# Antibody swaps against a Desulfurobacterium dihydroneopterin aldolase/epimerase domain

The target is a dihydroneopterin aldolase/epimerase domain-containing protein from Desulfurobacterium.

Target sequence: MRKKTKVFLEGCKVHLKCGVYKEERKLGVEVELDLEVESRNFVDYEKLYRIVLELSQKEFVYLEDFSDELIDELCRQFDPDVINIKLAKRSLPFHNSIRSAGIKIVWEKAYGE

Starting antibody Fv, numbered sequentially along each chain: VH: QVQLVQSGAEVKKPGSSVKVSCKASGGTFSMDPVSWVRQAPGQGLEWMGWILPIADDTNYAQKFQGRVIITADESSNTAYMELNSLKSEDTAVYYCAKLDRGSGFGGGALASIPFDIWGQGTMVTVSS VL: DIVLTQTPLSLPVSLGDQASISCRSSQSYSPILTNTYLHWYLQKPGQSPKLLIYKASNRASGVPDRFSGSGSGTDFTLKISRVEAEDLGVYFCSQGDWSSLYTFGAGTKLELK

Co-folded model of the target and the binder:
Amino acid sequence: MRKKTKVFLEGCKVHLKCGVYKEERKLGVEVELDLEVESRNFVDYEKLYRIVLELSQKEFVYLEDFSDELIDELCRQFDPDVINIKLAKRSLPFHNSIRSAGIKIVWEKAYGE
Amino acid sequence: QVQLVQSGAEVKKPGSSVKVSCKASGGTFSMDPVSWVRQAPGQGLEWMGWILPIADDTNYAQKFQGRVIITADESSNTAYMELNSLKSEDTAVYYCAKLDRGSGFGGGALASIPFDIWGQGTMVTVSS
Amino acid sequence: DIVLTQTPLSLPVSLGDQASISCRSSQSYSPILTNTYLHWYLQKPGQSPKLLIYKASNRASGVPDRFSGSGSGTDFTLKISRVEAEDLGVYFCSQGDWSSLYTFGAGTKLELK
């Protein structure tokens, strides 16, 4: 491969139906998503965004569950080499000492091809 | 490897209640939903509901709403299904089932979760 | 509520035959997402159900290569390339809906002629 392209969404604000409690999932949580997709195939960042939005309509227990479903969908549609995800909840200054908390996931395609 | 072991067979009279237990060995009991599925003799599978043990959060099929109570005890890794106001048509094998999140299957939306691990089943017979 | 329609309800075979089982879902498909929540189980006589295929086409751990799943949208198929005696039993499809409720098909009994 002579050229590797990374397509990204940065600072994407998403309302996720995510939480261990039913009321959390119905009320939802605001998260900030950074998504990066490295692929030899063309990846349309508008399509990435539409995928994220449609997945966000589904219910998840954990942020990892949302990330896993997003990775699975991107793999099926784009056959990427690398996917980087950061999902973070924003922290309020008055309610905790943490600016944000969340997960980072790196997914990599198996080598040898 | 997660295993689910259920309580033994029961014979009940119409109008009574039954409580079936499902004990998990290994795995992440508290963090994964546990479903209950029943099968009447010669019939198909019928999903009854699930519980997420860490939150004590339940969801029931409409058919069973008001009659089924699903609970969990995290300290013993045991889920319970109680079915009230039993009728003869409640005669069935009752299964507990779950995904083992550590088995290499990735997570996903609640709607996406398959049932990877099944208990052995508990026969409940309702007769006068 | 989702309705899953399996056909046929009974499938007589000889050992070594190819077998094909259909499951049709009443749930609408997404034009944006390709993942489905359609799973396949086998229940052998006197046993608990076992997961064979998840998300339409992924074989569960330990499931032989002769089992394959396909389909998208509302039409799904389970194929067995060469039926063995241990494959006899009842096959169920299942699907989760957007309200996190689950449904099973009525089952297809795979039996010897």

All structures here are computer models, and all binding outcomes are predictions drawn from them, not measurements.

## Contacts from CDR-H3, CDR-L1 and CDR-H1

Problem: What does heavy-chain p.Ala109Ser, in CDR-H3, do to the starting design?

Solution: Predicted binding is essentially unchanged. Like alanine, serine lies against target Lys58 and Phe60 and hydrogen-bonds through its backbone to Glu69. The added hydroxyl fits but finds no partner on the target, and the swap is not kept.

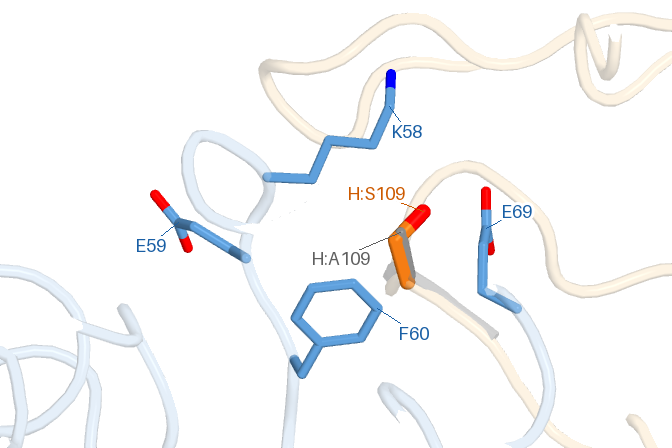
Heavy-chain p.Ala109Ser near target Lys58, Glu59, Phe60 and Glu69, with the old side chain gray, the new one orange and target residues blue. These views use one predicted model apiece and draw its polar contacts as dashes; the description keeps to bonds found in a majority of the models.

Problem: How does light-chain p.Thr34Ser, in CDR-L1, compare with the starting design?

Solution: The swap is computed to be neutral. Threonine hydrogen-bonds to target Glu73 and Arg76 and rests against Gln77. Serine, a methyl group smaller, retains only the backbone and side-chain bonds to Glu73, which suggests that these matter most here. Threonine stays.

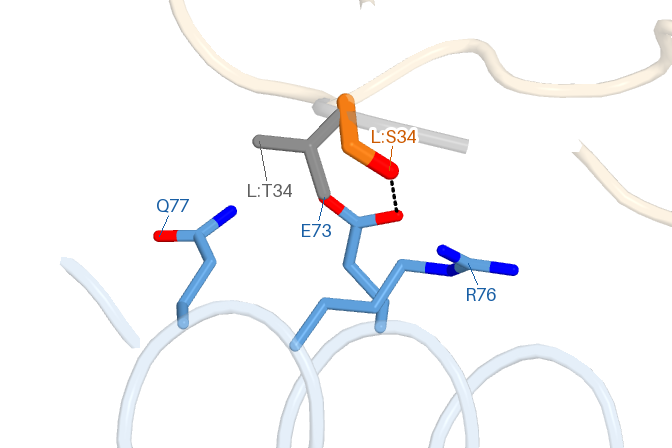
Light-chain p.Thr34Ser with target Glu73, Arg76 and Gln77.

Problem: What follows from heavy-chain p.Met31Gln in CDR-H1?

Solution: There is no clear predicted gain or loss. Methionine leans on target Tyr62 and hydrogen-bonds to it through the backbone, whereas the more polar glutamine only grazes it. That contact may contribute little on its own. The swap is set aside.

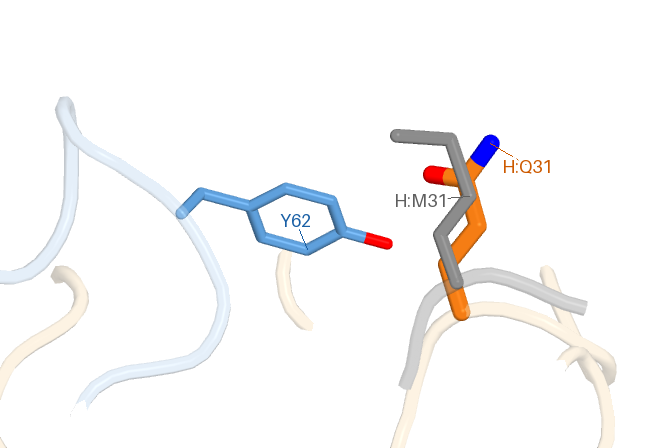
Heavy-chain p.Met31Gln beside target Tyr62.

Problem: This trial adds a side chain to CDR-H3 with heavy-chain p.Gly108Ser. What happens?

Solution: Computed stability stays about level. Both glycine and serine merely brush target Phe60, Asp65 and Glu69. Elsewhere, light-chain Asn35 picks up packing against target Arg76, without evident benefit. Glycine remains.

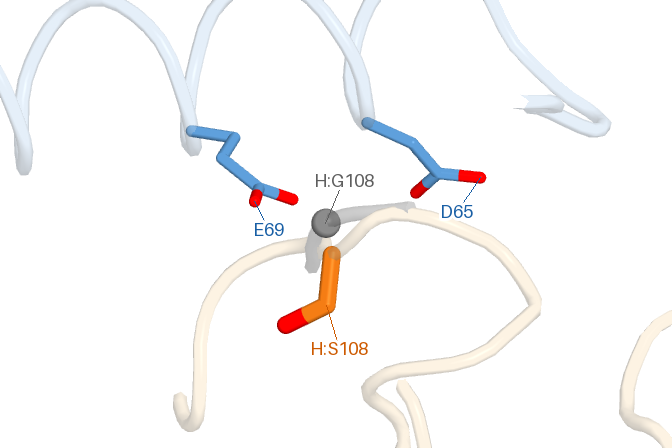
Heavy-chain p.Gly108Ser near target Asp65 and Glu69.

Problem: What is the effect of light-chain p.Tyr37Ile in CDR-L1?

Solution: The prediction hardly moves. Tyrosine packs against and hydrogen-bonds to both target Lys58 and Glu69, while the shorter, nonpolar isoleucine scarcely reaches Lys58. The contacts do not explain why giving this up costs so little. The starting design is still the best design so far.

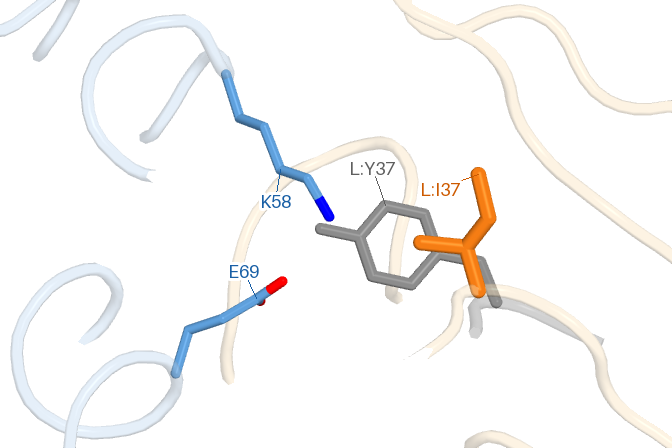
Light-chain p.Tyr37Ile with target Lys58 and Glu69.

## CDR-H2 and the polar side of CDR-L1

Problem: How does the complex respond to heavy-chain p.Ala55Ser in CDR-H2?

Solution: The swap is predicted to stabilize the complex. Alanine sits against Val20 and Tyr21 in a target loop. Serine preserves that fit and adds a hydrogen bond to the backbone of Val20. Loops often leave backbone groups available for bonding, and a small hydroxyl that reaches one probably accounts for the gain. This becomes the best design so far.

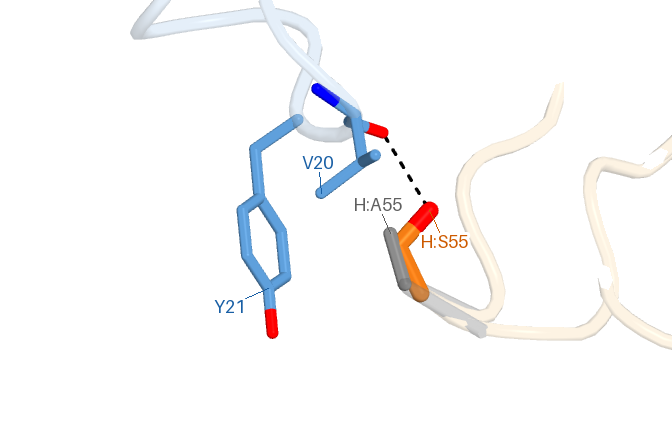
Heavy-chain p.Ala55Ser against target Val20 and Tyr21.

Problem: With heavy-chain Ser55 in place, what does light-chain p.Thr34Ser do?

Solution: Again the computed effect is negligible. Serine holds on to target Glu73 and gives up Arg76 and Gln77, while neighboring light-chain Asn35 gains a hydrogen bond to target Asp72. Either small hydroxyl-bearing residue seems adequate, and threonine is retained.

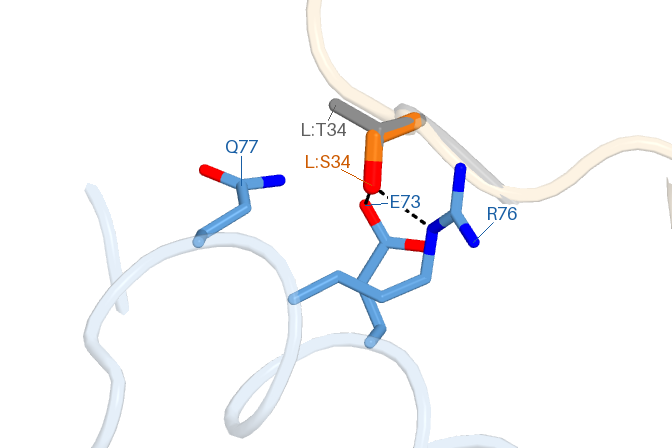
Light-chain p.Thr34Ser alongside target Glu73, Arg76 and Gln77.

Problem: How does heavy-chain p.Asp57Leu, in CDR-H2, compare with the best design so far?

Solution: The result is a large predicted loss. Aspartate lies against target Lys22 and forms a salt bridge with Arg25. Leucine is similar in size and still touches Lys22, but has no charge to pair with Arg25.

Other heavy-chain contacts go too: the backbone hydrogen bonds from Thr58 to target Lys22 and from Met31 to target Tyr62, and the packing of Arg101 on that tyrosine. The salt bridge may therefore help position the heavy chain as a whole. The swap is dropped.

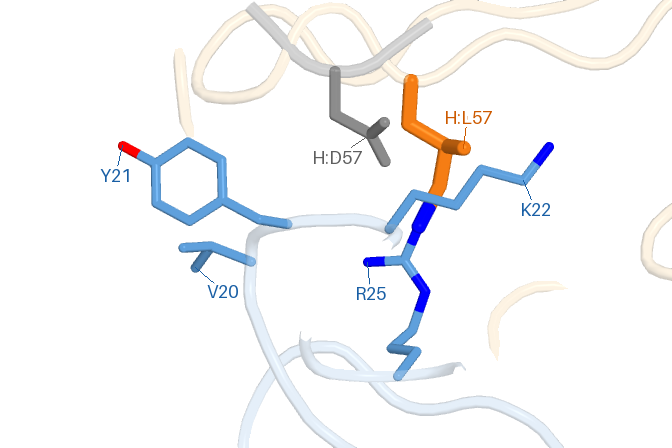
Heavy-chain p.Asp57Leu near target Val20, Tyr21, Lys22 and Arg25.

## CDR-H3 beside the acidic helix

Problem: What comes of heavy-chain p.Leu99Arg, at the base of CDR-H3?

Solution: It is computed to be favorable. Neither leucine nor arginine makes lasting contact with the target, but heavy-chain Gly108 gains a backbone-to-backbone hydrogen bond with target Asp65.

Direct contacts cannot explain this gain. Arginine may shift the loop, or its positive charge may complement the target helix bearing Asp65, Asp68 and Glu69 from a distance. The best design so far now carries heavy-chain Ser55 and Arg99.

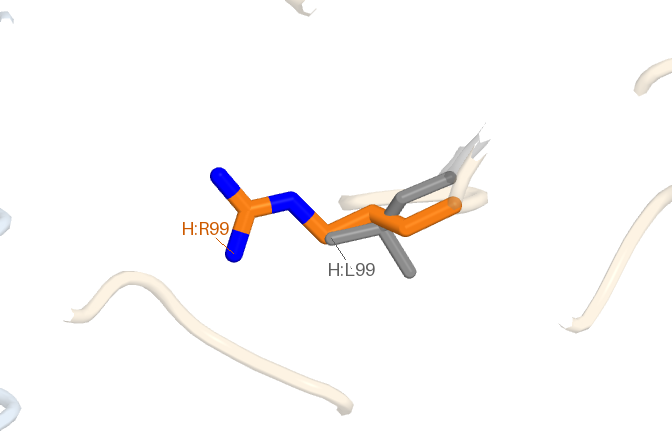
Heavy-chain p.Leu99Arg, with no target residue near enough to be drawn.

Problem: How does heavy-chain p.Gly107Gln, further along CDR-H3, fare?

Solution: This swap is predicted to destabilize the complex. Glycine's backbone hydrogen-bonds to target Asp68, whereas glutamine only skims Asp65 and Asp68. The bond from heavy-chain Gly108 to target Asp65 also disappears, as does the packing of light-chain Asn35 on target Arg76. Glycine's small size and flexibility probably let the loop lie close to the helix, and it is kept.

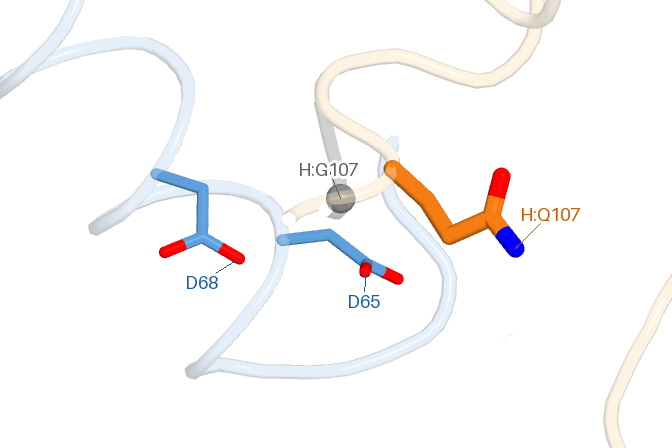
Heavy-chain p.Gly107Gln beside target Asp65 and Asp68.

Problem: What does heavy-chain p.Ser112Phe do in the same loop?

Solution: A predicted loss follows. Serine makes only faint contact with target Glu69. Phenylalanine finds new packing against target Lys58, but heavy-chain Ala109 loses its backbone hydrogen bond to Glu69. The bulky ring seems to nudge the loop out of place, costing more than the packing returns. Serine stays.

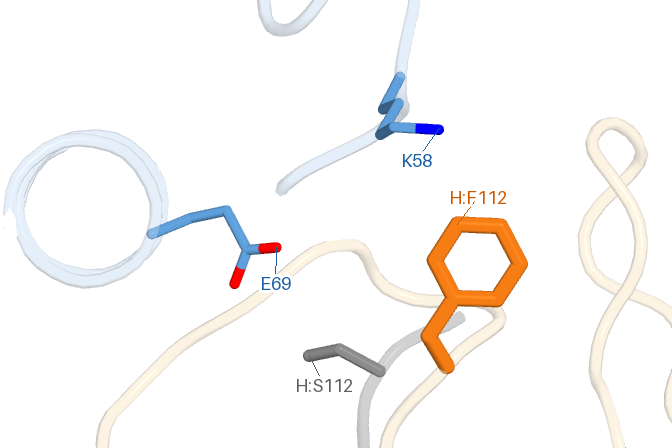
Heavy-chain p.Ser112Phe with target Lys58 and Glu69.

## Packing sites in CDR-L1, CDR-H2 and CDR-H3

Problem: How does light-chain p.Leu33Ile, in CDR-L1, affect the best design so far?

Solution: Predicted binding is much the same. Both isomers nestle against target Ile51, Glu54, Leu55 and Glu73. This partly hydrophobic helical surface appears to accept either branching pattern, and leucine is left in place.

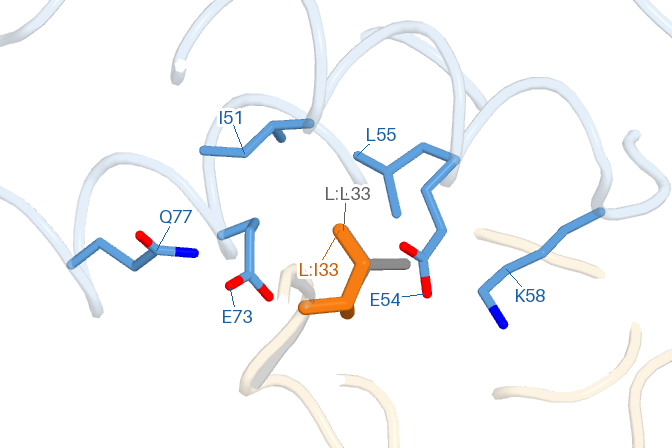
Light-chain p.Leu33Ile among target Ile51, Glu54, Leu55, Lys58, Glu73 and Gln77.

Problem: What does heavy-chain p.Asp57Leu do in the design that includes heavy-chain Arg99?

Solution: Once more it is computed to be strongly unfavorable. Leucine still rests on target Lys22, but the Arg25 salt bridge is gone. Heavy-chain Met31 and Thr58 again lose their backbone hydrogen bonds, and this time heavy-chain Leu52 also leaves target Val20. The repeat strengthens the inference that the negative charge anchors this region, so aspartate remains.

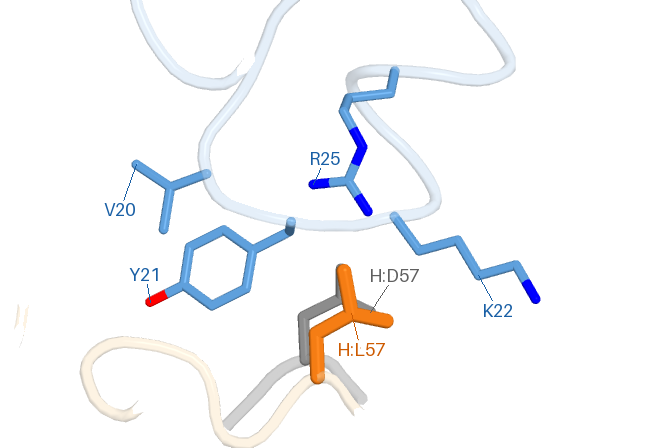
Heavy-chain p.Asp57Leu with target Val20, Tyr21, Lys22 and Arg25.

Problem: What is the outcome of heavy-chain p.Ala109Gly in CDR-H3?

Solution: The model gives a predicted loss. Glycine retains the backbone hydrogen bond to target Glu69 but lacks alanine's packing against Lys58 and Phe60. Heavy-chain Gly108 also loses its bond to target Asp65.

New heavy-chain contacts, a salt bridge from Arg99 to target Asp65 and a hydrogen bond from Ser112 to target Glu69, do not compensate. Since serine is tolerated here, a small side chain likely helps by filling the space and restraining a glycine-rich loop. The swap is not adopted.

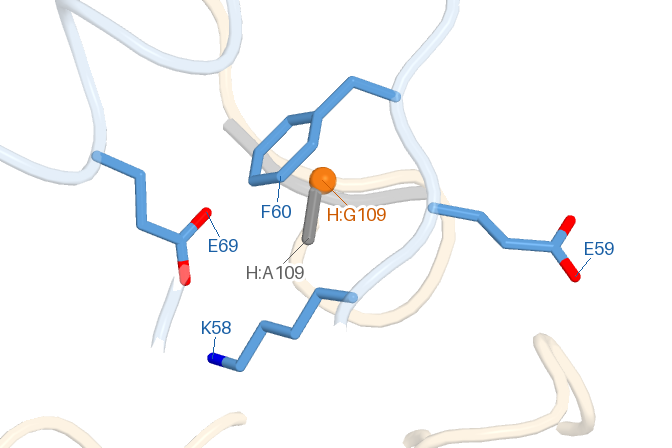
Heavy-chain p.Ala109Gly near target Lys58, Glu59, Phe60 and Glu69.

## The whole interface

The best design overall carries heavy-chain p.Ala55Ser/p.Leu99Arg and an unchanged light chain. It shows a large predicted gain over the start, and its interface is modeled with confidence.

Final sequence: VH: QVQLVQSGAEVKKPGSSVKVSCKASGGTFSMDPVSWVRQAPGQGLEWMGWILPISDDTNYAQKFQGRVIITADESSNTAYMELNSLKSEDTAVYYCAKRDRGSGFGGGALASIPFDIWGQGTMVTVSS VL: DIVLTQTPLSLPVSLGDQASISCRSSQSYSPILTNTYLHWYLQKPGQSPKLLIYKASNRASGVPDRFSGSGSGTDFTLKISRVEAEDLGVYFCSQGDWSSLYTFGAGTKLELK

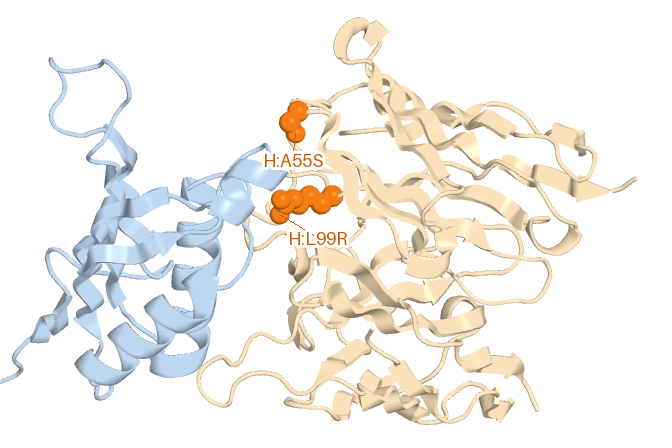
The final complex, with the target pale blue, the binder pale orange and the side chains that differ from the start as orange spheres.

## What this target wants from a binder

In CDR-H2, the predictions favor an acidic heavy-chain Asp57 facing target Lys22 and Arg25, and a small, hydrogen-bonding Ser55 at the backbone of target Val20.

In CDR-H3, they favor a compact loop whose backbone can bond to target Asp68, Asp65 and Glu69. This means glycine at heavy-chain 107, glycine or serine at 108, alanine or serine at 109 and a small residue at 112. Arginine is preferred to leucine at 99, apparently through an indirect effect. Heavy-chain Leu110 and Arg101 also contact the target, but no trial tests them.

In the light chain, the models accept leucine or isoleucine at 33, against target Ile51 and Leu55, and threonine or serine at 34, bonding to target Glu73. Light-chain 37 and heavy-chain 31 each tolerate the swap tried.

Above all, the predictions argue against trading the charge of heavy-chain Asp57 for a hydrophobic side chain. They also disfavor bulk at heavy-chain 107 or 112 and removal of the side chain at 109.